User: The target is the bacterial thiamine biosynthesis protein ThiS: MQITVNGEKREVRPGTTVAGLLKELGIDYRYMALERNRIIVPKQEYEKVVLQEGDEIEVVRFVGGG

The starting antibody Fv, with heavy (HC) and light (LC) chains each numbered sequentially, is: VH: QVQLVQSGAEVKKPGSSVKVSCKASGGSGRDLPANWVRQAPGQGLEWMGGIILVEDTVNYAQKFQGRVTITADKSTSTAYMELSSLRSEDTAVYYCARQFKTGISLDDVELVWGQGTTVTVSS VL: QSVLTQPPSASGTPGQRVTISCSGSSSNIGSEYVNWYQQLPGTAPKLLIYDDNKRYSGVPDRFSGSKSGTSASLAISGLQSEDEADYYCAAWDDSLNSEVFGGGIKLTVL

Predicted structure:
Amino acid sequence: MQITVNGEKREVRPGTTVAGLLKELGIDYRYMALERNRIIVPKQEYEKVVLQEGDEIEVVRFVGGG
Amino acid sequence: QVQLVQSGAEVKKPGSSVKVSCKASGGSGRDLPANWVRQAPGQGLEWMGGIILVEDTVNYAQKFQGRVTITADKSTSTAYMELSSLRSEDTAVYYCARQFKTGISLDDVELVWGQGTTVTVSS
Amino acid sequence: QSVLTQPPSASGTPGQRVTISCSGSSSNIGSEYVNWYQQLPGTAPKLLIYDDNKRYSGVPDRFSGSKSGTSASLAISGLQSEDEADYYCAAWDDSLNSEVFGGGIKLTVL
């Protein structure tokens, strides 16, 4: 199935969670925020939210803690 | 290219409050982190707190808990820091530092500092 | 005073390589990313290095960062007069739930 991550199309297997996507991308989720279809996904929900066809994922990483 | 413009210098009495603004111009409308860092004369940098607008998350340094309030207005791209119960040791330059996304890569970010706002607390 | 420890000053001559140290603990440098900032006299700080060792956009490749255990280093090769500035390390501290800075190091180019 196809989703969009930061404006780029990506294939993922059906049943992939937000956590599964971040693991595939190799992203340290401690330093980021994630929106699914313009709605923030709280980090405690990453393992529960299952991606759907056509989902628009926006990942914002934090650079410079200061 | 994003620019941050902070509000002007302030002279305050002990016990009063100050609210410093930090407006972004020339950049995206995305809600990204805004941090407040101060520097007392001749001293180093001190983190006061920050807001992550996209998450509506605010963190404060323990030293400033109960005295500092960090807010933002998404419609004007402006972040605010208010410090109450001012003391002479709060005399410092107050900086905002804000992050903006510049592209699709996770490393396509711009971290910009404001020019600083001098707050002088004297009786 | 500062949570992260830096020497107060360092010096070098043009063309030399200098290394600026930063010492922390397991609650900060040992478990979190280190950033490095440059502050020229009379100006706001600027990001040089993030994520321990990544150069920020526009930063010359003569600047490099590294980390070992609870200590971090900023190296400047090919030292130039415009590198004369204050340098700060920073990291998130998990126990304080705060960003923490080093005390800053004044680099003089002789």
């Amino acid at each position: 199935m196809q989703i969009t991550v930061n404006g780029e199309k990506r294939e993922v297997r059906p049943g992939t969670t937000v956590a599964g996507l971040l693991k595939e991308l190799g992203i340290d989720y401690r330093y980021m925020a994630l929106e699914r279809n313009r709605i923030i996904v709280p980090k405690q929900e990453y393992e529960k939210v299952v991606l759907q066809e056509g989902d628009e994922i926006e990942v914002v990483r934090f650079v410079g803690g200061g | 290219q994003v620019q941050l413009v902070q509000s002007g210098a302030e002279v305050k009495k002990p016990g009063s409050s100050v609210k410093v603004s930090c407006k972004a111009s020339g950049g995206s409308g995305r809600d990204l982190p805004a941090n407040w860092v101060r520097q007392a004369p001749g001293q180093g940098l001190e983190w006061m707190g920050g807001i992550i607008l996209v998450e509506d998350t605010v963190n404060y340094a323990q030293k400033f808990q109960g005295r500092v309030t960090i807010t933002a207005d998404k419609s004007t791209s402006t972040a605010y820091m208010e410090l109450s119960s001012l003391r002479s040791e709060d005399t410092a330059v107050y900086y905002c530092a804000r992050q903006f996304k510049t592209g699709i890569s996770l490393d396509d970010v711009e971290l910009v500092w404001g020019q600083g706002t001098t707050v002088t607390v004297s009786s | 005073q500062s949570v992260l420890t830096q020497p107060p000053s360092a010096s070098g001559t043009p063309g030399q390589r200098v290394t600026i140290s930063c010492s922390g603990s397991s609650s900060n440098i040992g478990s979190e990313y280190v950033n490095w900032y440059q502050q020229l006299p009379g100006t706001a700080p600027k990001l040089l290095i993030y994520d321990d060792n990544k150069r920020y956009s526009g930063v010359p490749d003569r600047f490099s960062g590294s980390k070992s255990g609870t200590s971090a280093s900023l190296a400047i090769s090919g030292l130039q007069s415009e590198d004369e500035a204050d340098y700060y390390c920073a990291a998130w501290d998990d126990s304080l739930n705060s960003e923490v800075f080093g005390g800053g190091i004044k680099l003089t180019v002789l």

Reply: All structures and outcomes here are computed predictions, untested by experiment.

User: HC Glu55 touches target Ala33 and Ile40 and forms a salt bridge with Lys43. HC Gln99 hydrogen-bonds to the target backbone at Arg61 and Val63 and rests against Phe62 and Val63. Should I expect HC Glu55 to Tyr with HC Gln99 to Glu to boost binding?

Reply: No, expect little change, so the start remains the parent sequence. HC Tyr55 trades the salt bridge for hydrogen bonds to target Leu34 and Tyr46, while HC Glu99 bonds to the backbone of Val63 and Gly64. Gains and losses may balance.

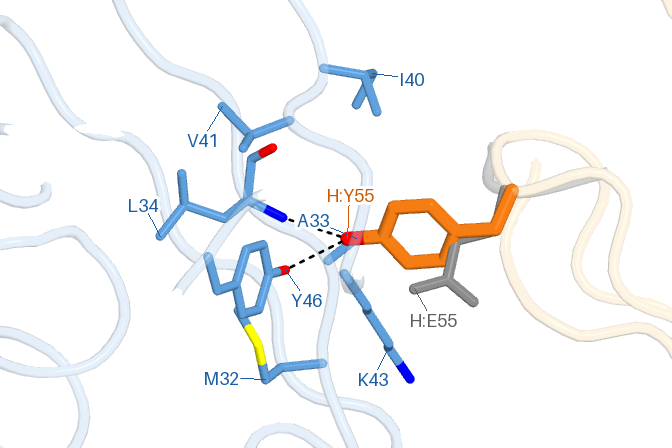
HC Glu55 (gray) to Tyr (orange) is shown with target Ala33, Leu34, Lys43 and Tyr46 (blue), the old binder overlaid on the new pose. In every panel, a dashed line is a polar contact in that particular model; some don't hold up in repeat predictions, and the text doesn't count them.

User: HC Ile104 touches target Glu8, and HC Val109 touches target Val63. Does HC Ile104 to Leu with HC Val109 to Phe reduce the binder's hold?

Reply: No, the predicted hold becomes firmer, and both swaps enter the parent sequence. HC Leu104 meets target Asn6 through packing and a backbone hydrogen bond. HC Phe109 stays against target Val63, now joined by HC Leu111. The ring may bury that valine better, though neither swap can be credited alone.

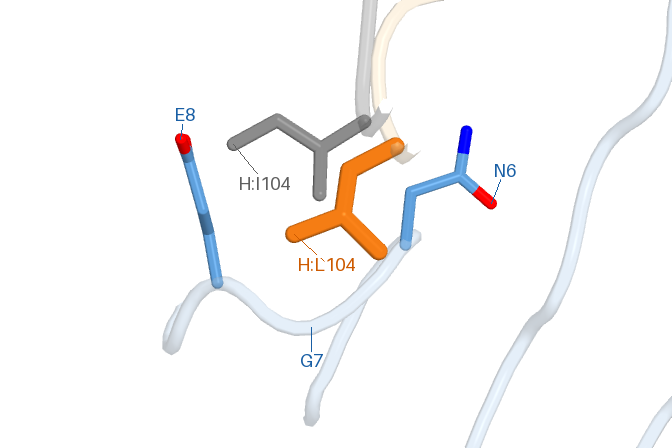
HC Ile104 to Leu is shown beside target Asn6, Gly7 and Glu8.

User: HC Lys101 touches target Val60 and pairs with Glu58, while LC Asp51 pairs with target Arg61. Explain whether HC Lys101 to Phe with LC Asp51 to Gly gains or loses affinity.

Reply: It loses a great deal of predicted affinity and is dropped. Removing two salt bridges is a plausible cause, but the variant cannot be placed reliably on ThiS, so its contacts are unknown.

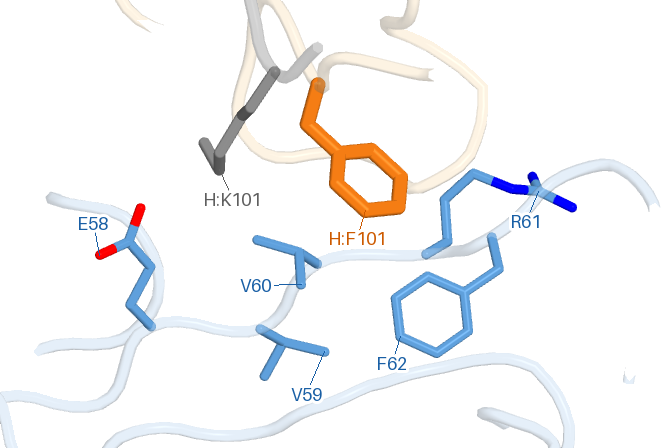
HC Lys101 to Phe is overlaid on the earlier design's pose near target Glu58 and Val60.

User: HC Ile52 lies against target Phe62. After HC Ile52 to Lys, does the binder attach better?

Reply: Yes, it is predicted to attach better, and the swap is kept. HC Lys52 still touches target Phe62 and adds a hydrogen bond to the Gly66 backbone. Its hydrocarbon stem probably substitutes for isoleucine while its amine secures the target's tail.

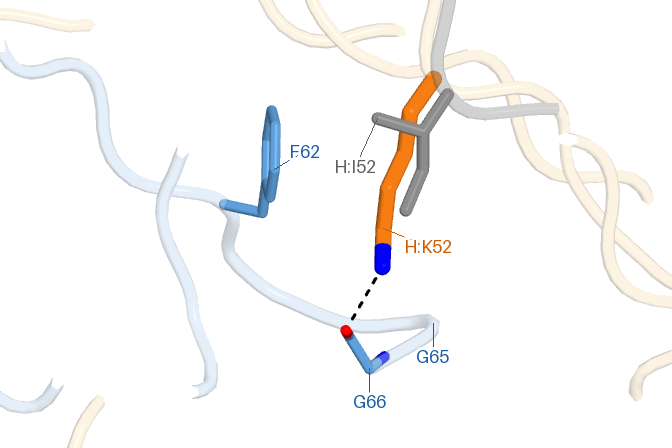
HC Ile52 to Lys appears with target Phe62, Gly65 and Gly66.

User: HC Glu55 pairs with target Lys43, and HC Gln99 bonds to the target backbone. Is HC Glu55 to Trp with HC Gln99 to Leu harmful or helpful?

Reply: Harmful, according to the prediction, so neither is kept. HC Trp55 contacts target Met32, Ala33, Lys43 and Phe62, and HC Leu99 contacts Phe62 and Val63. However, the glutamine's hydrogen bonds disappear, as does the bond from HC Lys52 to target Gly66. Extra packing apparently cannot repay those losses.

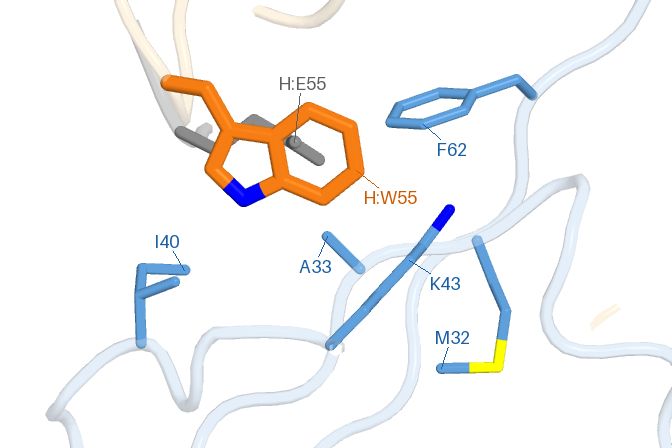
HC Glu55 to Trp is drawn among target Met32, Ala33, Lys43 and Phe62.

User: HC Leu106 nestles among target Ile27, Val59, Val60 and Arg61, and the LC Ser31 backbone bonds to target Arg30. Would HC Leu106 to Ser with LC Ser31 to Gly be expected to raise or lower binding?

Reply: Lower it, most likely, so the parent sequence stands. LC Gly31 keeps the backbone bond, but HC Ser106 reaches only target Arg61. Vacating that hydrophobic patch is the likelier cause, although the swaps are not separated.

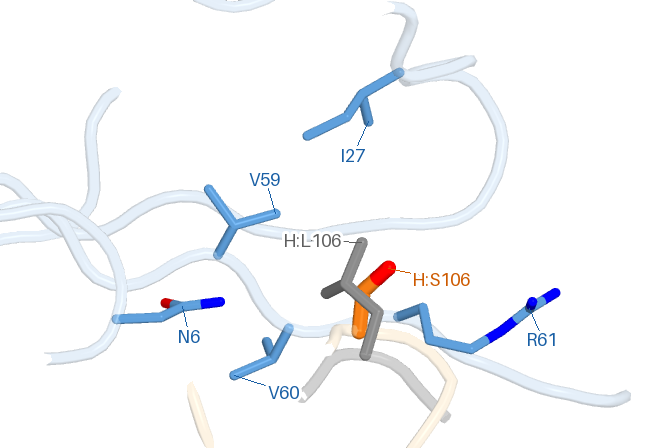
HC Leu106 to Ser is shown with target Ile27, Val59, Val60 and Arg61.

User: HC Gln99 bonds to the backbone of target Arg61 and Val63. Should I expect HC Gln99 to Ile alone to boost binding?

Reply: No, expect a steep decline, and the swap is discarded. HC Ile99 touches target Arg61, Phe62 and Val63, but its side chain cannot hydrogen-bond. It probably covers polar backbone groups without satisfying them. HC Lys101 and HC Leu106 also lose contact with target Val60.

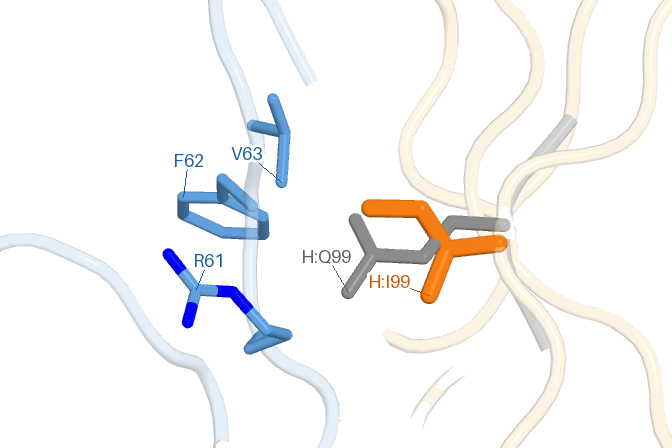
HC Gln99 to Ile appears beside target Arg61 to Val63, the old binder overlaid on the new pose.

User: HC Phe109 rests on target Arg61 and Val63. Does HC Phe109 to Leu reduce the hold?

Reply: Yes, the modelled hold is reduced, so phenylalanine stays. Leucine touches the same two residues, but HC Trp47 loses target Gly65 and HC Lys101 loses target Val60. A broad ring may fill this space better and support the surrounding contacts.

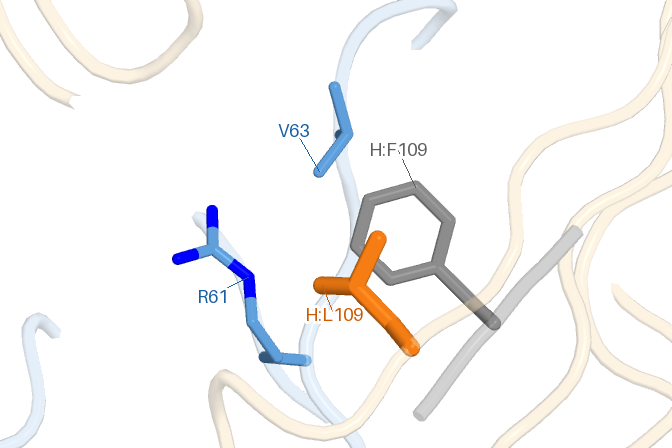
HC Phe109 to Leu is drawn with target Arg61 and Val63.

User: HC Glu55 pairs with target Lys43, and HC Gln99 bonds to target Arg61 and Val63. Explain whether HC Glu55 to Gln with HC Gln99 to Ser gains or loses affinity.

Reply: It loses predicted affinity sharply and is set aside. HC Gln55 only grazes target Lys43, and HC Ser99 scarcely reaches target Val63. Serine is polar but probably too short, and the missing salt bridge may add to the cost.

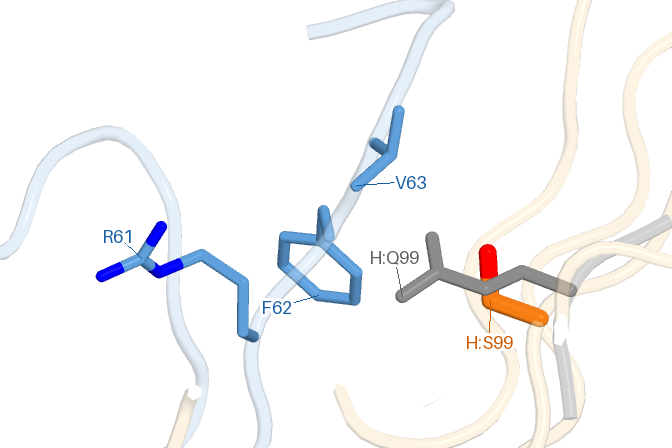
HC Gln99 to Ser is shown near target Arg61, Phe62 and Val63.

User: HC Pro33 touches target Phe62, and the HC Leu104 backbone bonds to target Asn6. After HC Pro33 to Ala with HC Leu104 to Phe, does the binder attach better?

Reply: Yes, it attaches better in the prediction, and both swaps carry forward. Both contacts persist, so they do not explain the gain. Replacing proline might let the loop settle more comfortably.

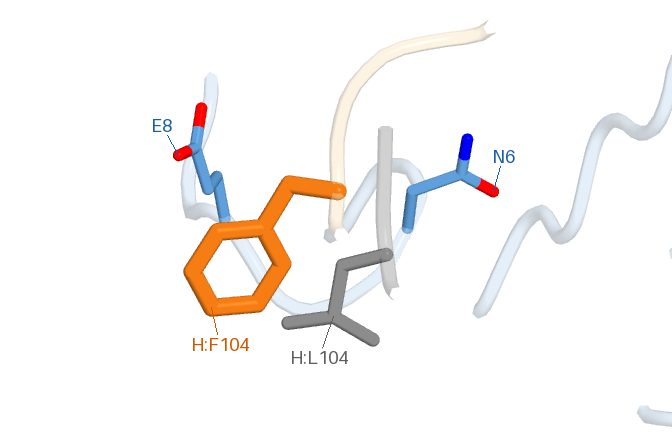
HC Leu104 to Phe appears beside target Asn6 and Glu8.

User: The HC Phe104 backbone bonds to target Asn6, while LC Asn97 has no lasting contact with ThiS. Is HC Phe104 to Leu with LC Asn97 to Asp harmful or helpful?

Reply: Neither, by prediction, so the parent sequence is retained. The backbone bond survives, and LC Asp97 finds no stable partner. This hints that HC Ala33 matters more than HC Phe104 in the preceding gain, without proving it.

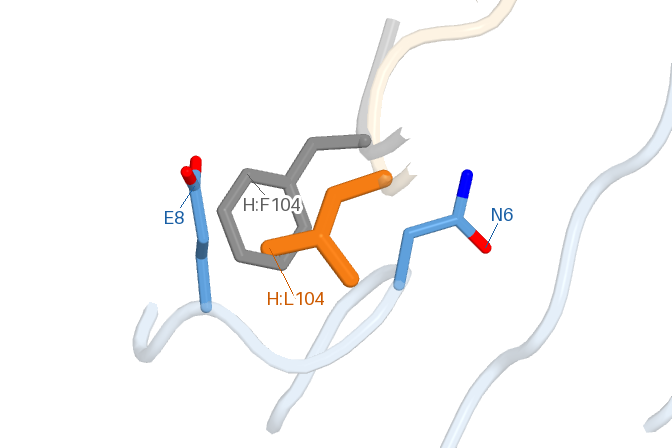
HC Phe104 to Leu is drawn near target Asn6 and Glu8.

User: LC Tyr33 meets target Tyr31 through packing and a backbone bond, and LC Tyr50 touches target Val63. Would LC Tyr33 to Arg with LC Tyr50 to Trp raise or lower binding?

Reply: Neither; predicted binding stays about level, and the swaps are not adopted. Those contacts remain, and LC Arg33 adds bonds to the backbone of target Phe62 and Val63. The cost of immobilizing and dehydrating arginine may offset them.

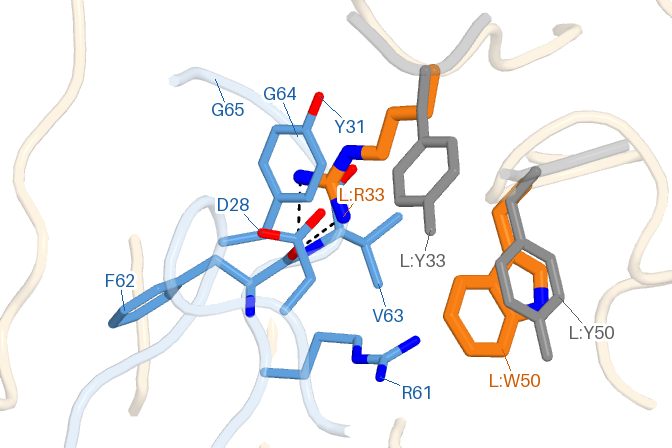
LC Tyr33 to Arg and LC Tyr50 to Trp appear with target Tyr31, Phe62 and Val63.

User: HC Gln99 now touches target Phe62 besides bonding to Arg61 and Val63. Should I expect HC Gln99 to Asp to boost binding?

Reply: No, expect a decline, so glutamine stays. HC Asp99 keeps only the bond to target Val63. Being one carbon shorter, it probably cannot make that bond and lie against Phe62 at once.

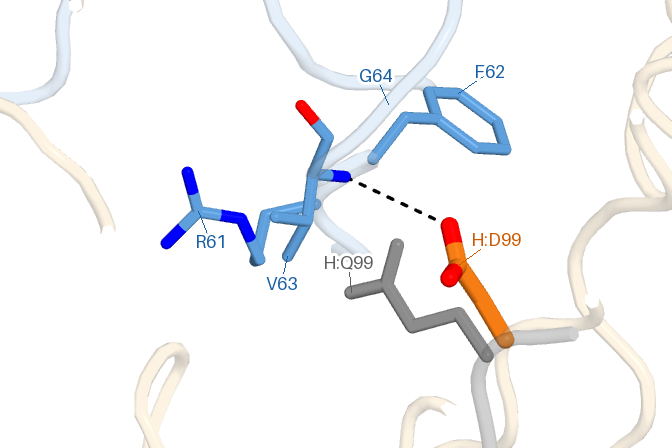
HC Gln99 to Asp is shown along target Arg61 to Gly64.

User: Starting from those same glutamine contacts, does HC Gln99 to Glu reduce the hold?

Reply: No, the computed hold is essentially unaffected, and the parent sequence stands. HC Glu99 loses the bond to target Arg61 but keeps the Val63 bond and the Phe62 contact. Since glutamate has aspartate's charge and glutamine's length, reach with a polar tip seems to be what counts.

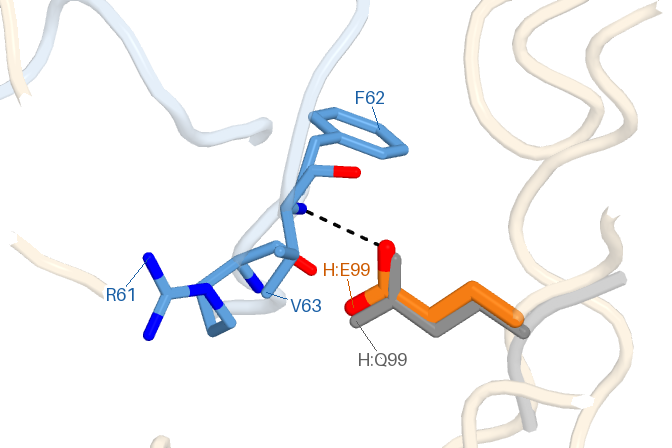
HC Gln99 to Glu is drawn with target Arg61, Phe62 and Val63.

User: HC Phe104 bonds to target Asn6, while LC Glu99 touches target Gly64 and Gly65 and bonds to the latter's backbone. Explain whether HC Phe104 to Leu with LC Glu99 to Asp gains or loses affinity.

Reply: Neither; predicted affinity is conserved, and nothing carries forward. Both hydrogen bonds remain, though LC Asp99 now packs only against target Gly64. The shorter acid apparently reaches far enough here.

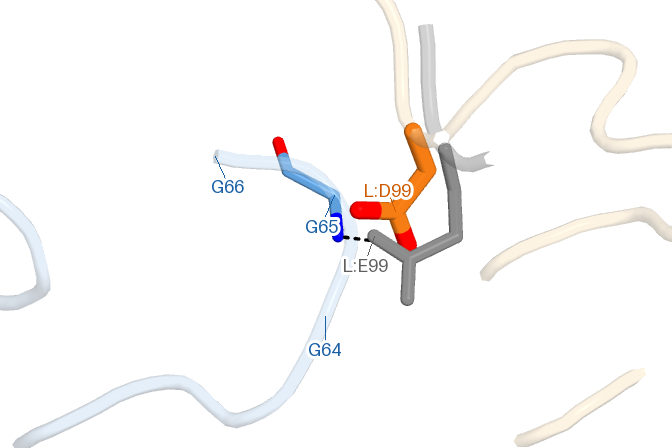
LC Glu99 to Asp appears beside target Gly64, Gly65 and Gly66.

User: LC Tyr33 contacts target Tyr31, and LC Asp51 forms a salt bridge with target Arg61. After LC Tyr33 to Phe with LC Asp51 to Tyr, does the binder attach better?

Reply: No, it is expected to attach about as before, leaving the parent sequence unchanged. LC Phe33 preserves its contacts without the hydroxyl. LC Tyr51 lies against target Tyr31, Arg61 and Val63 and bonds to the Phe62 backbone, perhaps compensating for the salt bridge.

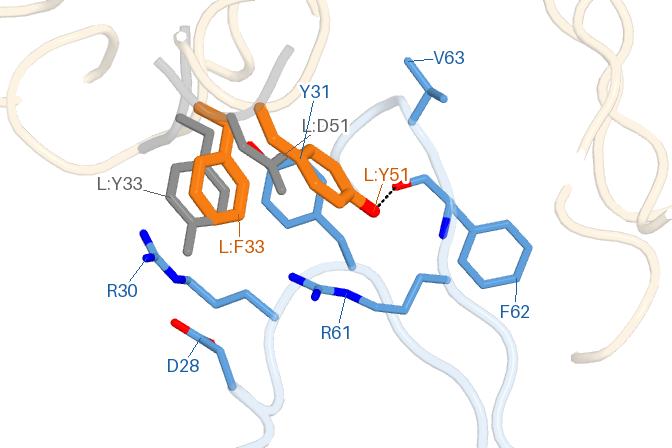
LC Tyr33 to Phe and LC Asp51 to Tyr are shown with target Tyr31 and Arg61 to Val63.

User: HC Glu55 now only brushes target Met32, Ala33, Ile40 and Phe62. Is HC Glu55 to Leu harmful or helpful?

Reply: Neither, as modelled, so glutamate stays. HC Leu55 sits more closely against target Ala33, Ile40 and Phe62, suggesting that extra packing from this position is worth little.

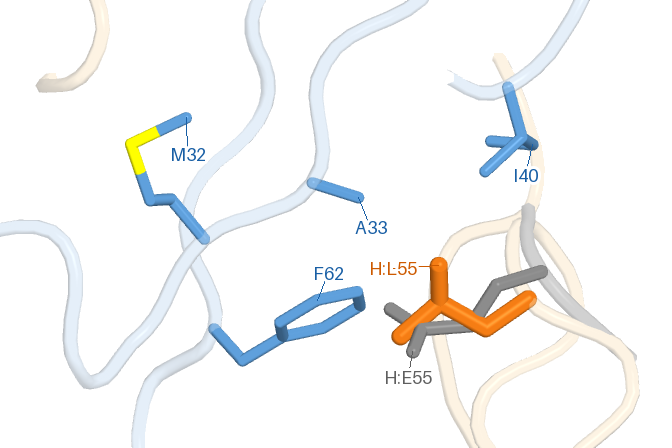
HC Glu55 to Leu is drawn among target Met32, Ala33, Ile40 and Phe62.

User: HC Phe109 touches target Val63. Would HC Phe109 to Tyr be expected to raise or lower binding?

Reply: Neither; predicted binding is about the same, and phenylalanine is retained. Tyrosine keeps the contact, so the ring probably does the work while the hydroxyl is tolerated.

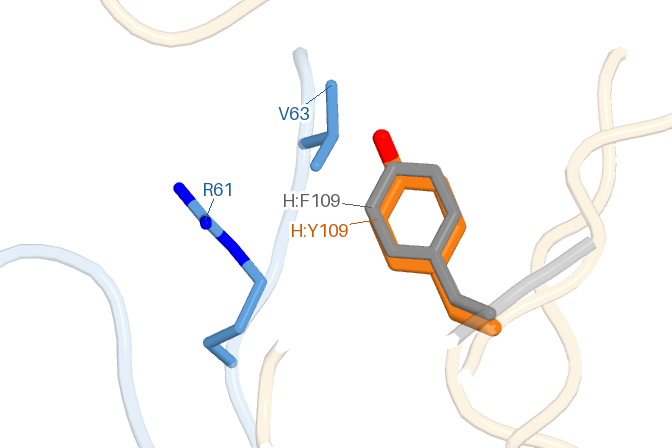
HC Phe109 to Tyr appears with target Arg61 and Val63.

User: Which design ranks best overall?

Reply: The one carrying HC Pro33 to Ala, HC Ile52 to Lys, HC Ile104 to Phe and HC Val109 to Phe. It is predicted to bind far better than the start, with moderate confidence in its interface. Its sequence is: VH: QVQLVQSGAEVKKPGSSVKVSCKASGGSGRDLAANWVRQAPGQGLEWMGGIKLVEDTVNYAQKFQGRVTITADKSTSTAYMELSSLRSEDTAVYYCARQFKTGFSLDDFELVWGQGTTVTVSS VL: QSVLTQPPSASGTPGQRVTISCSGSSSNIGSEYVNWYQQLPGTAPKLLIYDDNKRYSGVPDRFSGSKSGTSASLAISGLQSEDEADYYCAAWDDSLNSEVFGGGIKLTVL

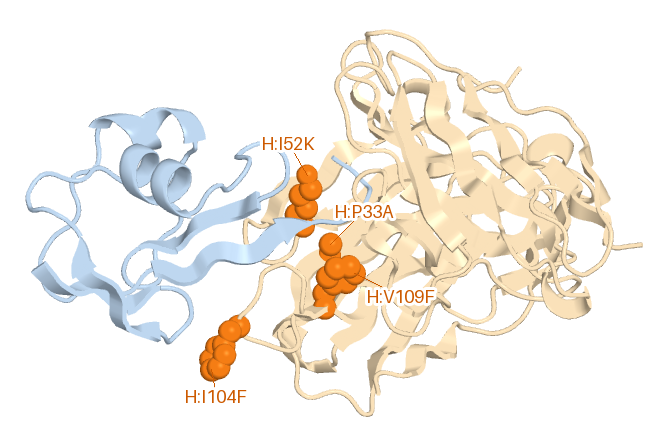
The final complex shows ThiS in pale blue and the binder in pale orange, with side chains that differ from the start as orange spheres.

User: What does this target want from a binder?

Reply: The predictions favor gripping ThiS from Val59 through its glycine tail, covering hydrophobic side chains while hydrogen-bonding to the backbone. That means a long polar residue, Gln or Glu, at HC 99, an aromatic ring at HC 109 against target Val63, and lysine at HC 52 reaching from target Phe62 to the tail. Paired swaps also support leucine at HC 106 and alanine at HC 33. HC 55, HC 104 and LC 33, 50, 51 and 99 tolerate some alternatives.

The predictions disfavor short or nonpolar side chains at HC 99 and leucine at HC 109. Less directly, they argue against a small polar residue at HC 106 and against replacing HC Lys101 and LC Asp51 together with uncharged residues.